The target is a DsbA family protein from Streptomyces.

Target sequence: MNDSSPDAPAAPAAPVVLDIWCELQCPDCRRALEDLRALRARYGDRLEPRLRHFPLEKHKHAFAAAQAAEEAVAQGQGWPYVEAVLARVEELERAGEPLLVEVARELGLDAEEFDTALIDGRHILIVDADQAEGKAIGVTGTPTYVIGDERLDGGRSQEGLRARIEEIADRLLAASGS

Starting binder sequence: MSEAQEELIEILIERVEASGDWREAARAFGREYWEEIQELEDLREFREEVLEVKEAFEEAQRERAQ

Structure prediction before any mutation:
């Protein structure tokens, strides 16, 4: 009798990490989220996008928005929050912190905790560490992607950027024997 | 680096090692000690030391995983 147990699941391979250095007052980051949606649809759990904060000094609300995004991460809705704020990026410039709290409330996040988190410093060290790491590896603008050993500038209009990310992801996934 | 700065960094190191999660430890640390951190004489130097703690912790994790 053949013991053919063909359906034992393979151990899941570690996902390919896609670091995305961005900030929420950057209009180019809004456009990049369309590509992120497509990448997540294609790769599912084999691709792990990670939000890396890089507030640009010229954008006066970017640091507060990075803290807000980190609080949304802590509450389990990081990417939905980033997408919602970026969808209103022009409004953020005018409205500042009130918009950040309004979006949290609209998403059903704990708005009282959100207000406190913007004041009590809990996220400042995380945002600082992300920004310093970005500078150390040569990030100078947003969005910037890091996947494997490659850093890709995604600012303004980057034709072929998604295809390049897919090429690298496919190579990395093939190398890990998946 | 002042004595206050050194004490804060030691606390952060202990939190990071105990939790095993940089972001979780950094959140709890910042929430608890932000008033003290704001009063440091050289906040920029302190922030650079925090980055060094993060990097050392992550390097140690990578070495254990190999």
């Amino acid at each position: 009798m053949n013991d053919s147990s063909p359906d034992a699941p393979a151990a899941p391979a570690a996902p390919v990490v896609l670091d995305i250095w961005c900030e929420l007052q950057c209009p180019d980051c809004r456009r990049a989220l369309e590509d992120l949606r497509a990448l997540r649809a294609r790769y599912g759990d084999r691709l792990e996008p990670r939000l890396r904060h890089f507030p640009l000094e010229k954008h006066k609300h970017a640091f507060a928005a990075a803290q807000a995004a980190e609080e949304a991460v802590a509450q389990g809705q990081g990417w939905p929050y980033v997408e919602a704020v970026l969808a209103r990026v022009e409004e953020l410039e005018r409205a500042g912190e009130p918009l950040l709290v309004e979006v949290a409330r609209e998403l059903g996040l704990d708005a009282e905790e959100f207000d406190t988190a913007l004041i009590d410093g809990r996220h400042i060290l995380i945002v600082d560490a992300d920004q310093a790491e970005g500078k150390a590896i040569g990030v100078t603008g947003t969005p910037t992607y890091v996947i494997g050993d490659e850093r890709l500038d995604g600012g303004r209009s980057q034709e072929g950027l998604r295809a390049r990310i897919e090429e690298i992801a496919d190579r990395l996934l093939a190398a890990s024997g998946s | 680096m002042s004595e206050a700065q050194e004490e804060l960094i030691e606390i952060l190191i202990e939190r990071v090692e105990a939790s095993g999660d940089w972001r979780e430890a950094a959140r709890a640390f910042g929430r608890e000690y932000w008033e003290e951190i704001q009063e440091l004489e050289d906040l920029r130097e302190f922030r650079e030391e925090v980055l060094e703690v993060k990097e050392a912790f992550e390097e140690a994790q990578r070495e254990r995983a190999q």

All structures and binding effects here are computed estimates that await experimental confirmation.

## Candidate 1

For the Glu58Leu variant, predicted binding to the target deteriorates sharply. In the binder's third helix, Glu58 lies near the like-charged target Glu133. Leucine should relieve that repulsion, yet the variant has no reliable modelled placement, and the contacts do not explain why.

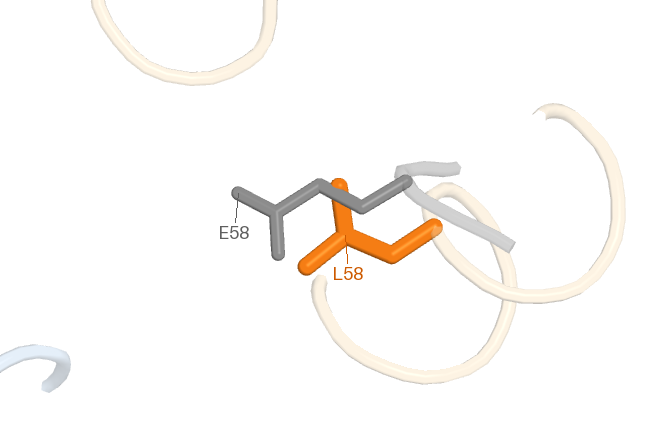
Glu58Leu, with the old side chain gray and the new one orange; target residues, blue in close-ups, are too distant to be drawn. Only one of the repeated predictions is pictured each time, with dashes for its possible hydrogen bonds; the text goes by what most predictions agree on, which may be fewer bonds.

## Candidate 2

Applied to the incumbent, Arg23Tyr with Arg47Gln is predicted to disfavor binding strongly. Binder Arg23, in the second helix, forms salt bridges with target Glu70 and Asp130, and binder Arg47, in the third, forms one with target Asp128. Neutral replacements cannot preserve these, which may be why no dependable complex emerges, although the two effects cannot be separated.

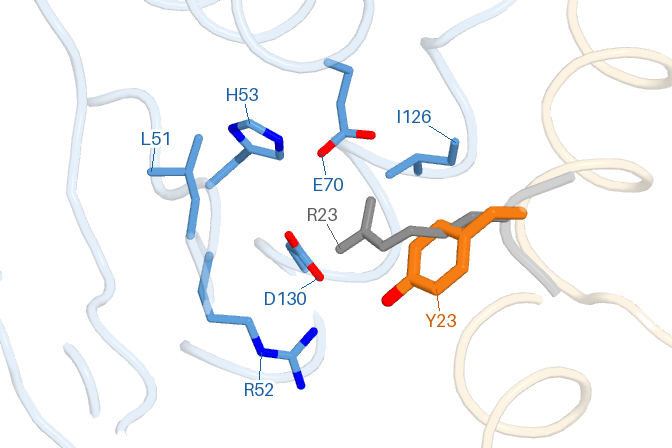
Arg23Tyr near target Arg52, Glu70, Ile126 and Asp130.

## Candidate 3

The Arg27Pro variant is predicted to show weaker binding than the incumbent. Proline keeps contact with target His123 and Ile126 and reaches Arg122, but loses the Ala74 contact and the Glu70 salt bridge. Lacking a backbone amide hydrogen, it may also distort the binder's second helix.

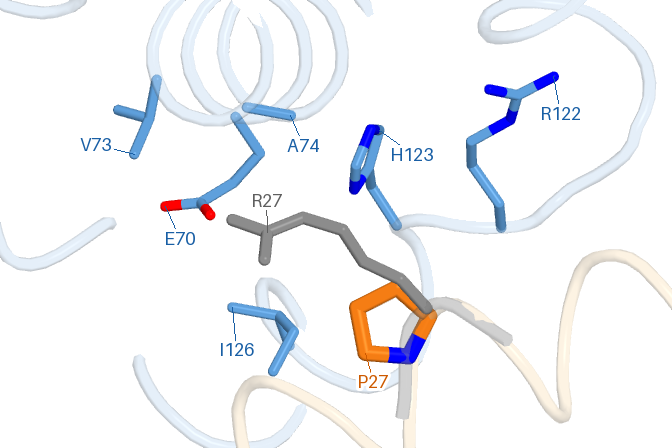
Arg27Pro near target Glu70, Ala74, His123 and Ile126.

## Candidate 4

Change: Gly30Thr. Predicted effect on the binder's hold on the target: looser. Binder Gly30, in the second helix, skims the target's Asp120 to Arg122 stretch. Threonine rests against target Arg122 and Leu125, while binder Arg23, Arg31 and Arg47 each lose a contact. Despite gains elsewhere, the added bulk appears to displace a close fit.

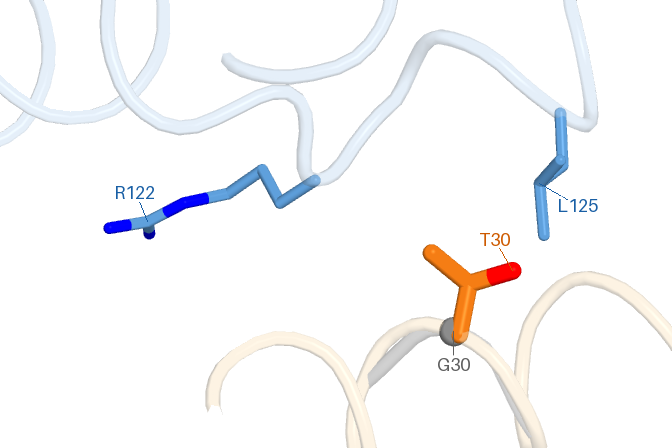
Gly30Thr near target Arg122 and Leu125, with the old binder laid onto the new pose.

## Candidate 5

Against the incumbent, Gly30Gln with Leu51Ile is predicted to leave a much poorer binder. No trustworthy arrangement is found. Glutamine may crowd position 30, and branched isoleucine may fit poorly where binder Leu51 meets target Ala129 and Ala132; either could be responsible.

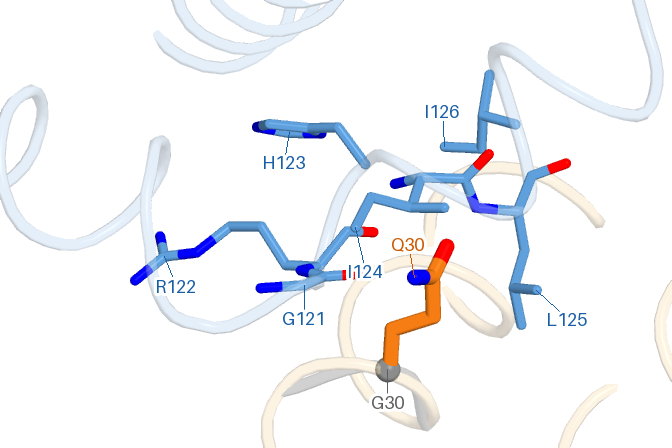
Gly30Gln, laid onto the earlier pose, near target Gly121, Arg122 and Leu125.

## Candidate 6

The Lys54Phe change seems to help predicted binding. Binder Lys54, in the third helix, pairs with target Glu133 but also sits near the positive target Arg52. Phenylalanine removes both interactions and only grazes target Ala129. Elsewhere, binder Trp22 gains contact with target Ala129 and Glu133, and binder Arg23 trades its Glu70 salt bridge for a hydrogen bond to the target's Leu51 backbone. The benefit may come from this resettling and the relieved repulsion. This candidate becomes the incumbent.

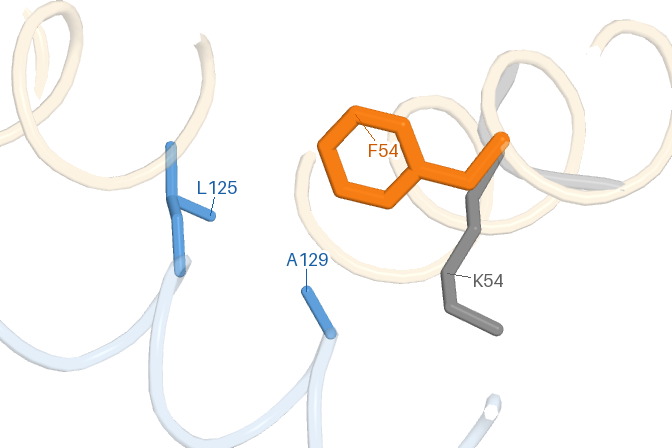
Lys54Phe near target Leu125 and Ala129, with the old binder laid onto the new pose.

## Candidate 7

For the Glu63Arg variant, predicted binding persists essentially unchanged. Neither side chain at this position, late in the binder's third helix, has lasting contact with the target. The charge reversal is not retained.

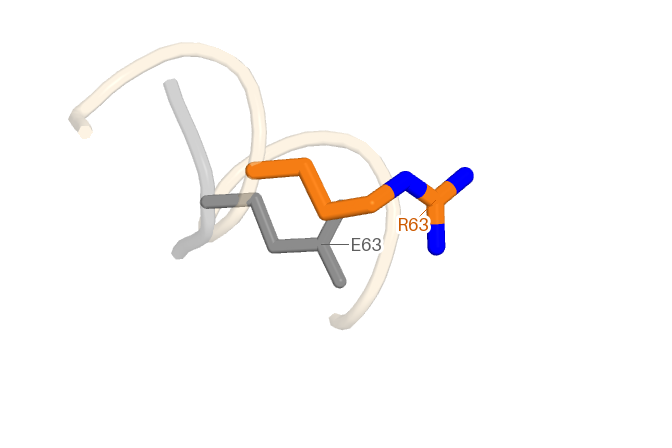
Glu63Arg, with no target residue close enough to be drawn.

## Candidate 8

Applied to the incumbent, Gly30Ser is predicted to disfavor binding. Serine merely brushes target Arg122 and Leu125, while the binder loses the Trp22 contact with target Glu133 and the Arg23 hydrogen bond to the target backbone. Even a small side chain appears to disturb the fit here.

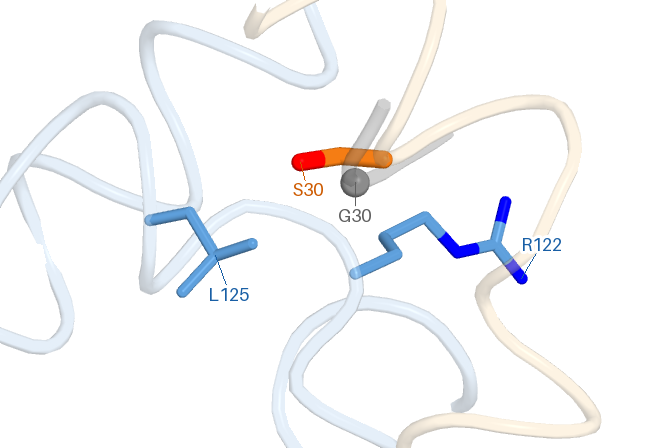
Gly30Ser near target Arg122 and Leu125.

## Candidate 9

The variant combining Val50Ser and Glu58Leu is predicted to bind more strongly than the incumbent. Serine has less contact with target Leu125 than valine does, but binder Leu12 and Phe54 now reach that residue, and binder Arg47 reaches target Phe63. Leu58 replaces a repulsion with nonpolar contact against target Ala132 and Glu133.

Since Glu58Leu alone fares badly in the starting design, its value apparently depends on Ser50, Phe54 or both. The pair is carried forward.

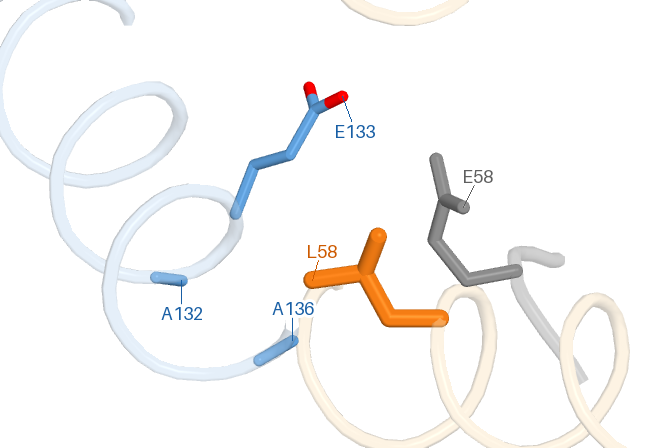
Glu58Leu near target Ala132, Glu133 and Ala136.

## Candidate 10

Changes: Arg31His and Leu43Phe. Predicted effect on the binder's hold: looser. In the incumbent, binder Arg31 reaches target Glu70 and Ala74, whereas the shorter histidine makes no lasting contact. Phe43 meets target Ile124 more fully than leucine does, but binder Arg47 loses target Phe63 and binder Phe54 loses target Leu125. Neither change can be blamed individually.

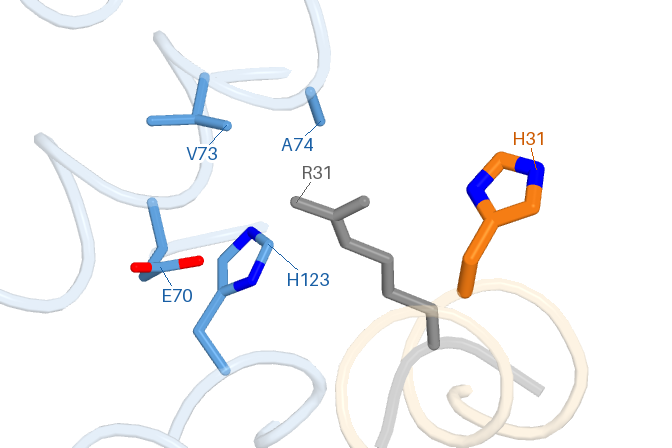
Arg31His near target Glu70, Val73, Ala74 and His123.

## Candidate 11

Against the incumbent, Arg47Pro is predicted to leave a far poorer binder, with no credible docked structure. Binder Arg47 lies along target Phe63 and Ile124 and pairs with Asp128. Proline offers neither that reach nor that charge, and it likely disrupts the third helix.

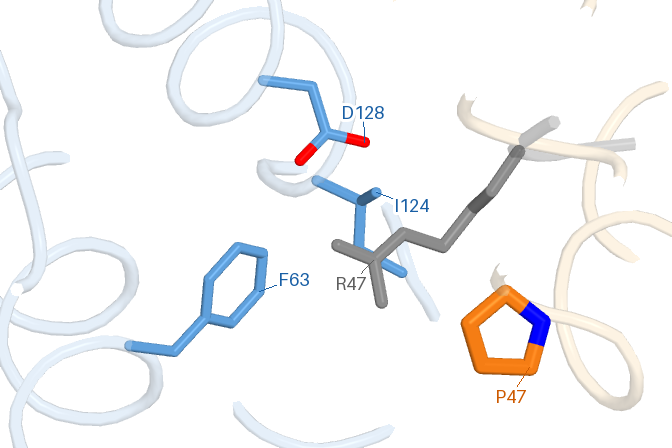
Arg47Pro, laid onto the earlier pose, near target Phe63, Ile124 and Asp128.

## Candidate 12

The Trp22Leu change seems to improve predicted binding. Leucine, in the binder's second helix, keeps the tryptophan's contact with target Ala129 and gives up Glu133, while binder Ala26 now meets target Leu125. The smaller nonpolar side chain may let the helix settle closer. This candidate becomes the incumbent.

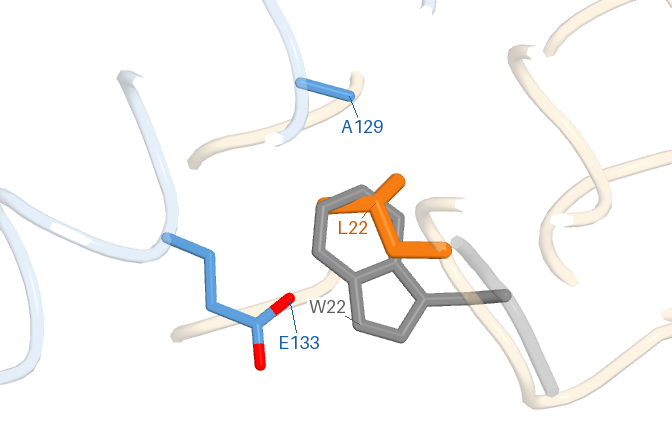
Trp22Leu near target Ala129 and Glu133.

## Candidate 13

For the variant with Trp34Leu and Arg47Tyr, computed binding stays about the same. Binder Leu34 preserves contact with target Asp120 and Arg122. Binder Tyr47 loses target Phe63 and the Asp128 salt bridge but lies against Ile124 and Leu125, so nonpolar contact may compensate for the charge. The incumbent stays.

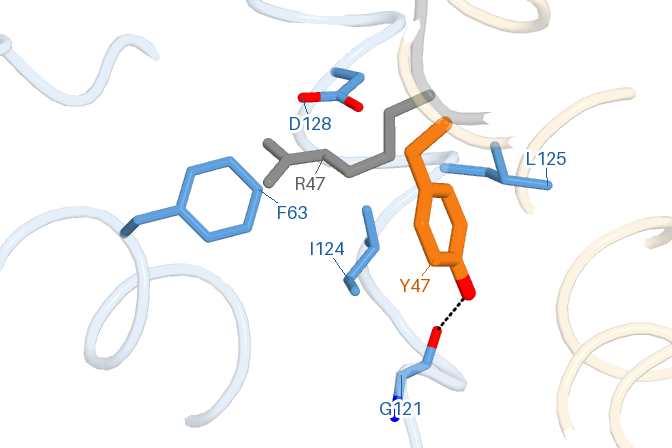
Arg47Tyr near target Phe63, Ile124, Leu125 and Asp128.

## Candidate 14

Applied to the incumbent, Arg27Asp is predicted to be binding-neutral and is not adopted. Aspartate keeps contact with target Ile126 but turns the salt bridge with target Glu70 into a like-charge pairing. That bridge thus appears dispensable, which points to helix distortion as the likelier problem with proline here.

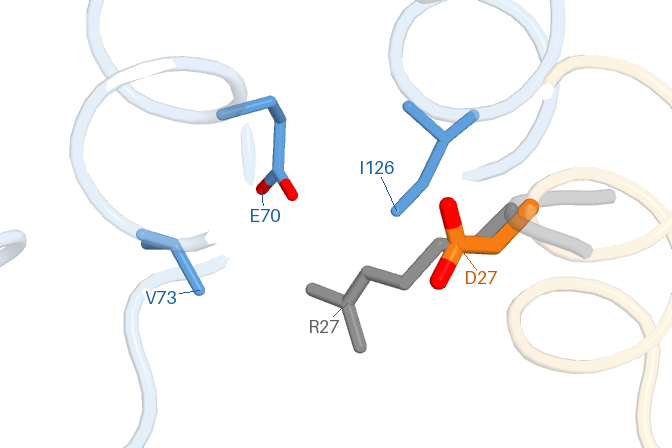
Arg27Asp near target Glu70, Val73 and Ile126.

## Candidate 15

The variant with Gln5Ala and Arg31Glu is expected to bind on par with the incumbent. Position 5, in the binder's first helix, has no persistent target contact either way. Binder Glu31 exchanges contact with target Ala74 for a glancing one with Arg122, and binder Arg27 loses its salt bridge. Neither change is kept.

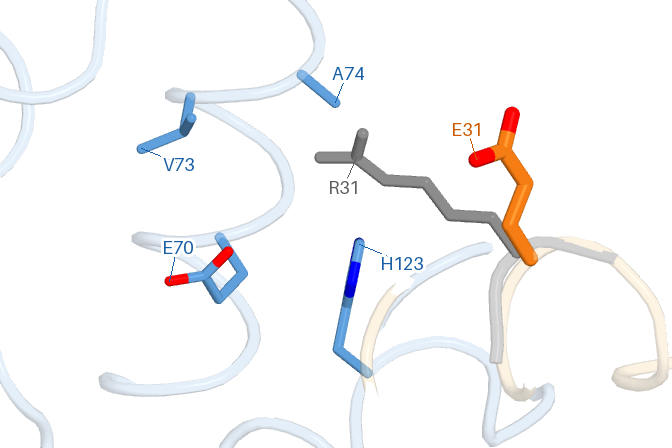
Arg31Glu near target Glu70, Val73, Ala74 and His123.

## Candidate 16

Change: Arg31Tyr. Predicted effect on the binder's hold: neither tighter nor looser. Like glutamate, tyrosine leaves target Ala74 and only skims Arg122, suggesting that binder position 31 contributes little in this design. Arginine remains.

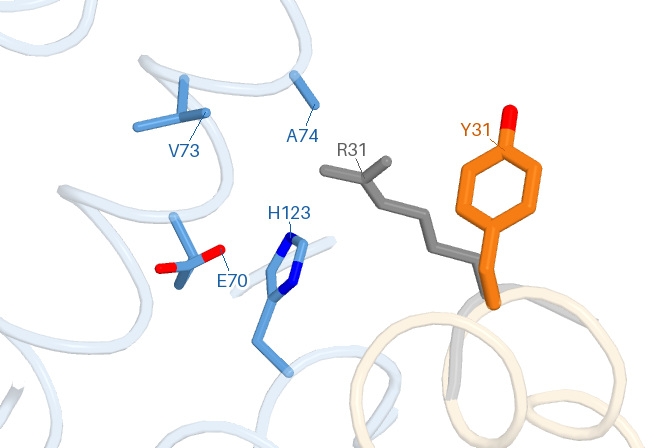
Arg31Tyr near target Glu70, Val73, Ala74 and His123.

## Candidate 17

Against the incumbent, Gly30Tyr with Leu43Met is predicted to leave a poorer binder. Binder Tyr30 hydrogen-bonds to the target's Gly121 backbone and contacts Arg122 and Leu125. However, binder Met43 loses target Ile124, and binder Leu12, Arg31 and Gln38 also lose contacts. Crowding at position 30 would fit the earlier results, though methionine may share responsibility.

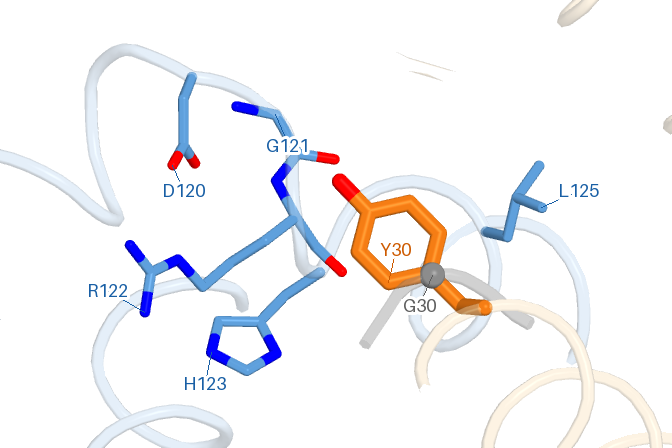
Gly30Tyr near target Gly121, Arg122 and Leu125.

## Candidate 18

The Arg27Gln change seems to do nothing to predicted binding. Glutamine replaces the salt bridge to target Glu70 with a hydrogen bond and keeps contact with target Ile126, again suggesting that charge matters little here. The incumbent stays.

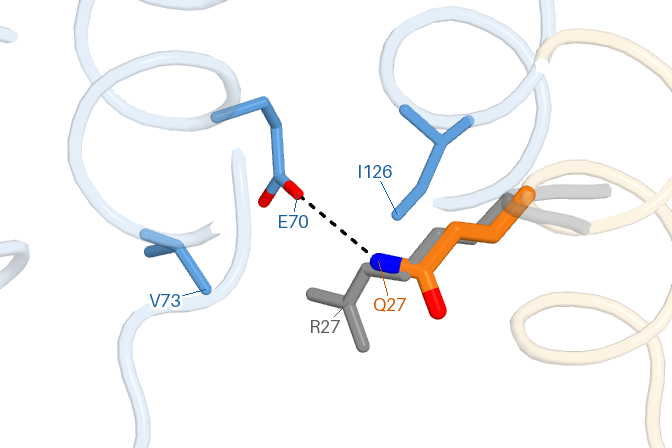
Arg27Gln near target Glu70, Val73 and Ile126.

## Final design and target preferences

The best design is candidate 12, which carries Trp22Leu, Val50Ser, Lys54Phe and Glu58Leu. It has a confidently modelled interface and is predicted to bind far better than the starting design.

Final binder sequence: MSEAQEELIEILIERVEASGDLREAARAFGREYWEEIQELEDLREFREESLEVFEAFLEAQRERAQ

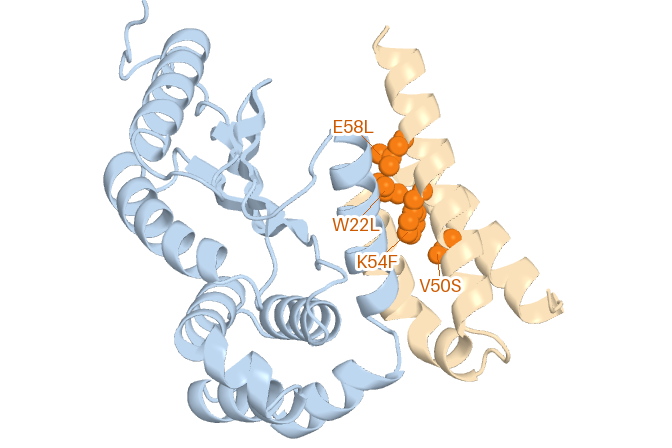
The final complex, with the target pale blue, the binder pale orange and the side chains that differ from the start as orange spheres.

The predictions favor largely nonpolar coverage of the target helix running from Ile124 to Glu133. Binder Leu12, Ala26, Phe29, Phe46, Ser50 and Phe54 surround target Leu125, and binder Leu43 meets target Ile124. Near target Ala129, leucine is preferred to tryptophan at binder position 22, and phenylalanine to lysine at 54. Binder Leu58 covers target Ala132 and Glu133 but is favored only alongside Ser50 and Phe54.

Binder Arg23 and Arg47 complement target Asp130 and Asp128 and appear worth keeping, although Arg23 is never changed alone and Tyr47 is tolerated together with Leu34. Positions 27 and 31 accept some neutral or acidic replacements, and position 63 tolerates charge reversal. The predictions argue against proline at helical positions 27 and 47, and against replacing Gly30, where every variant with an added side chain fares worse.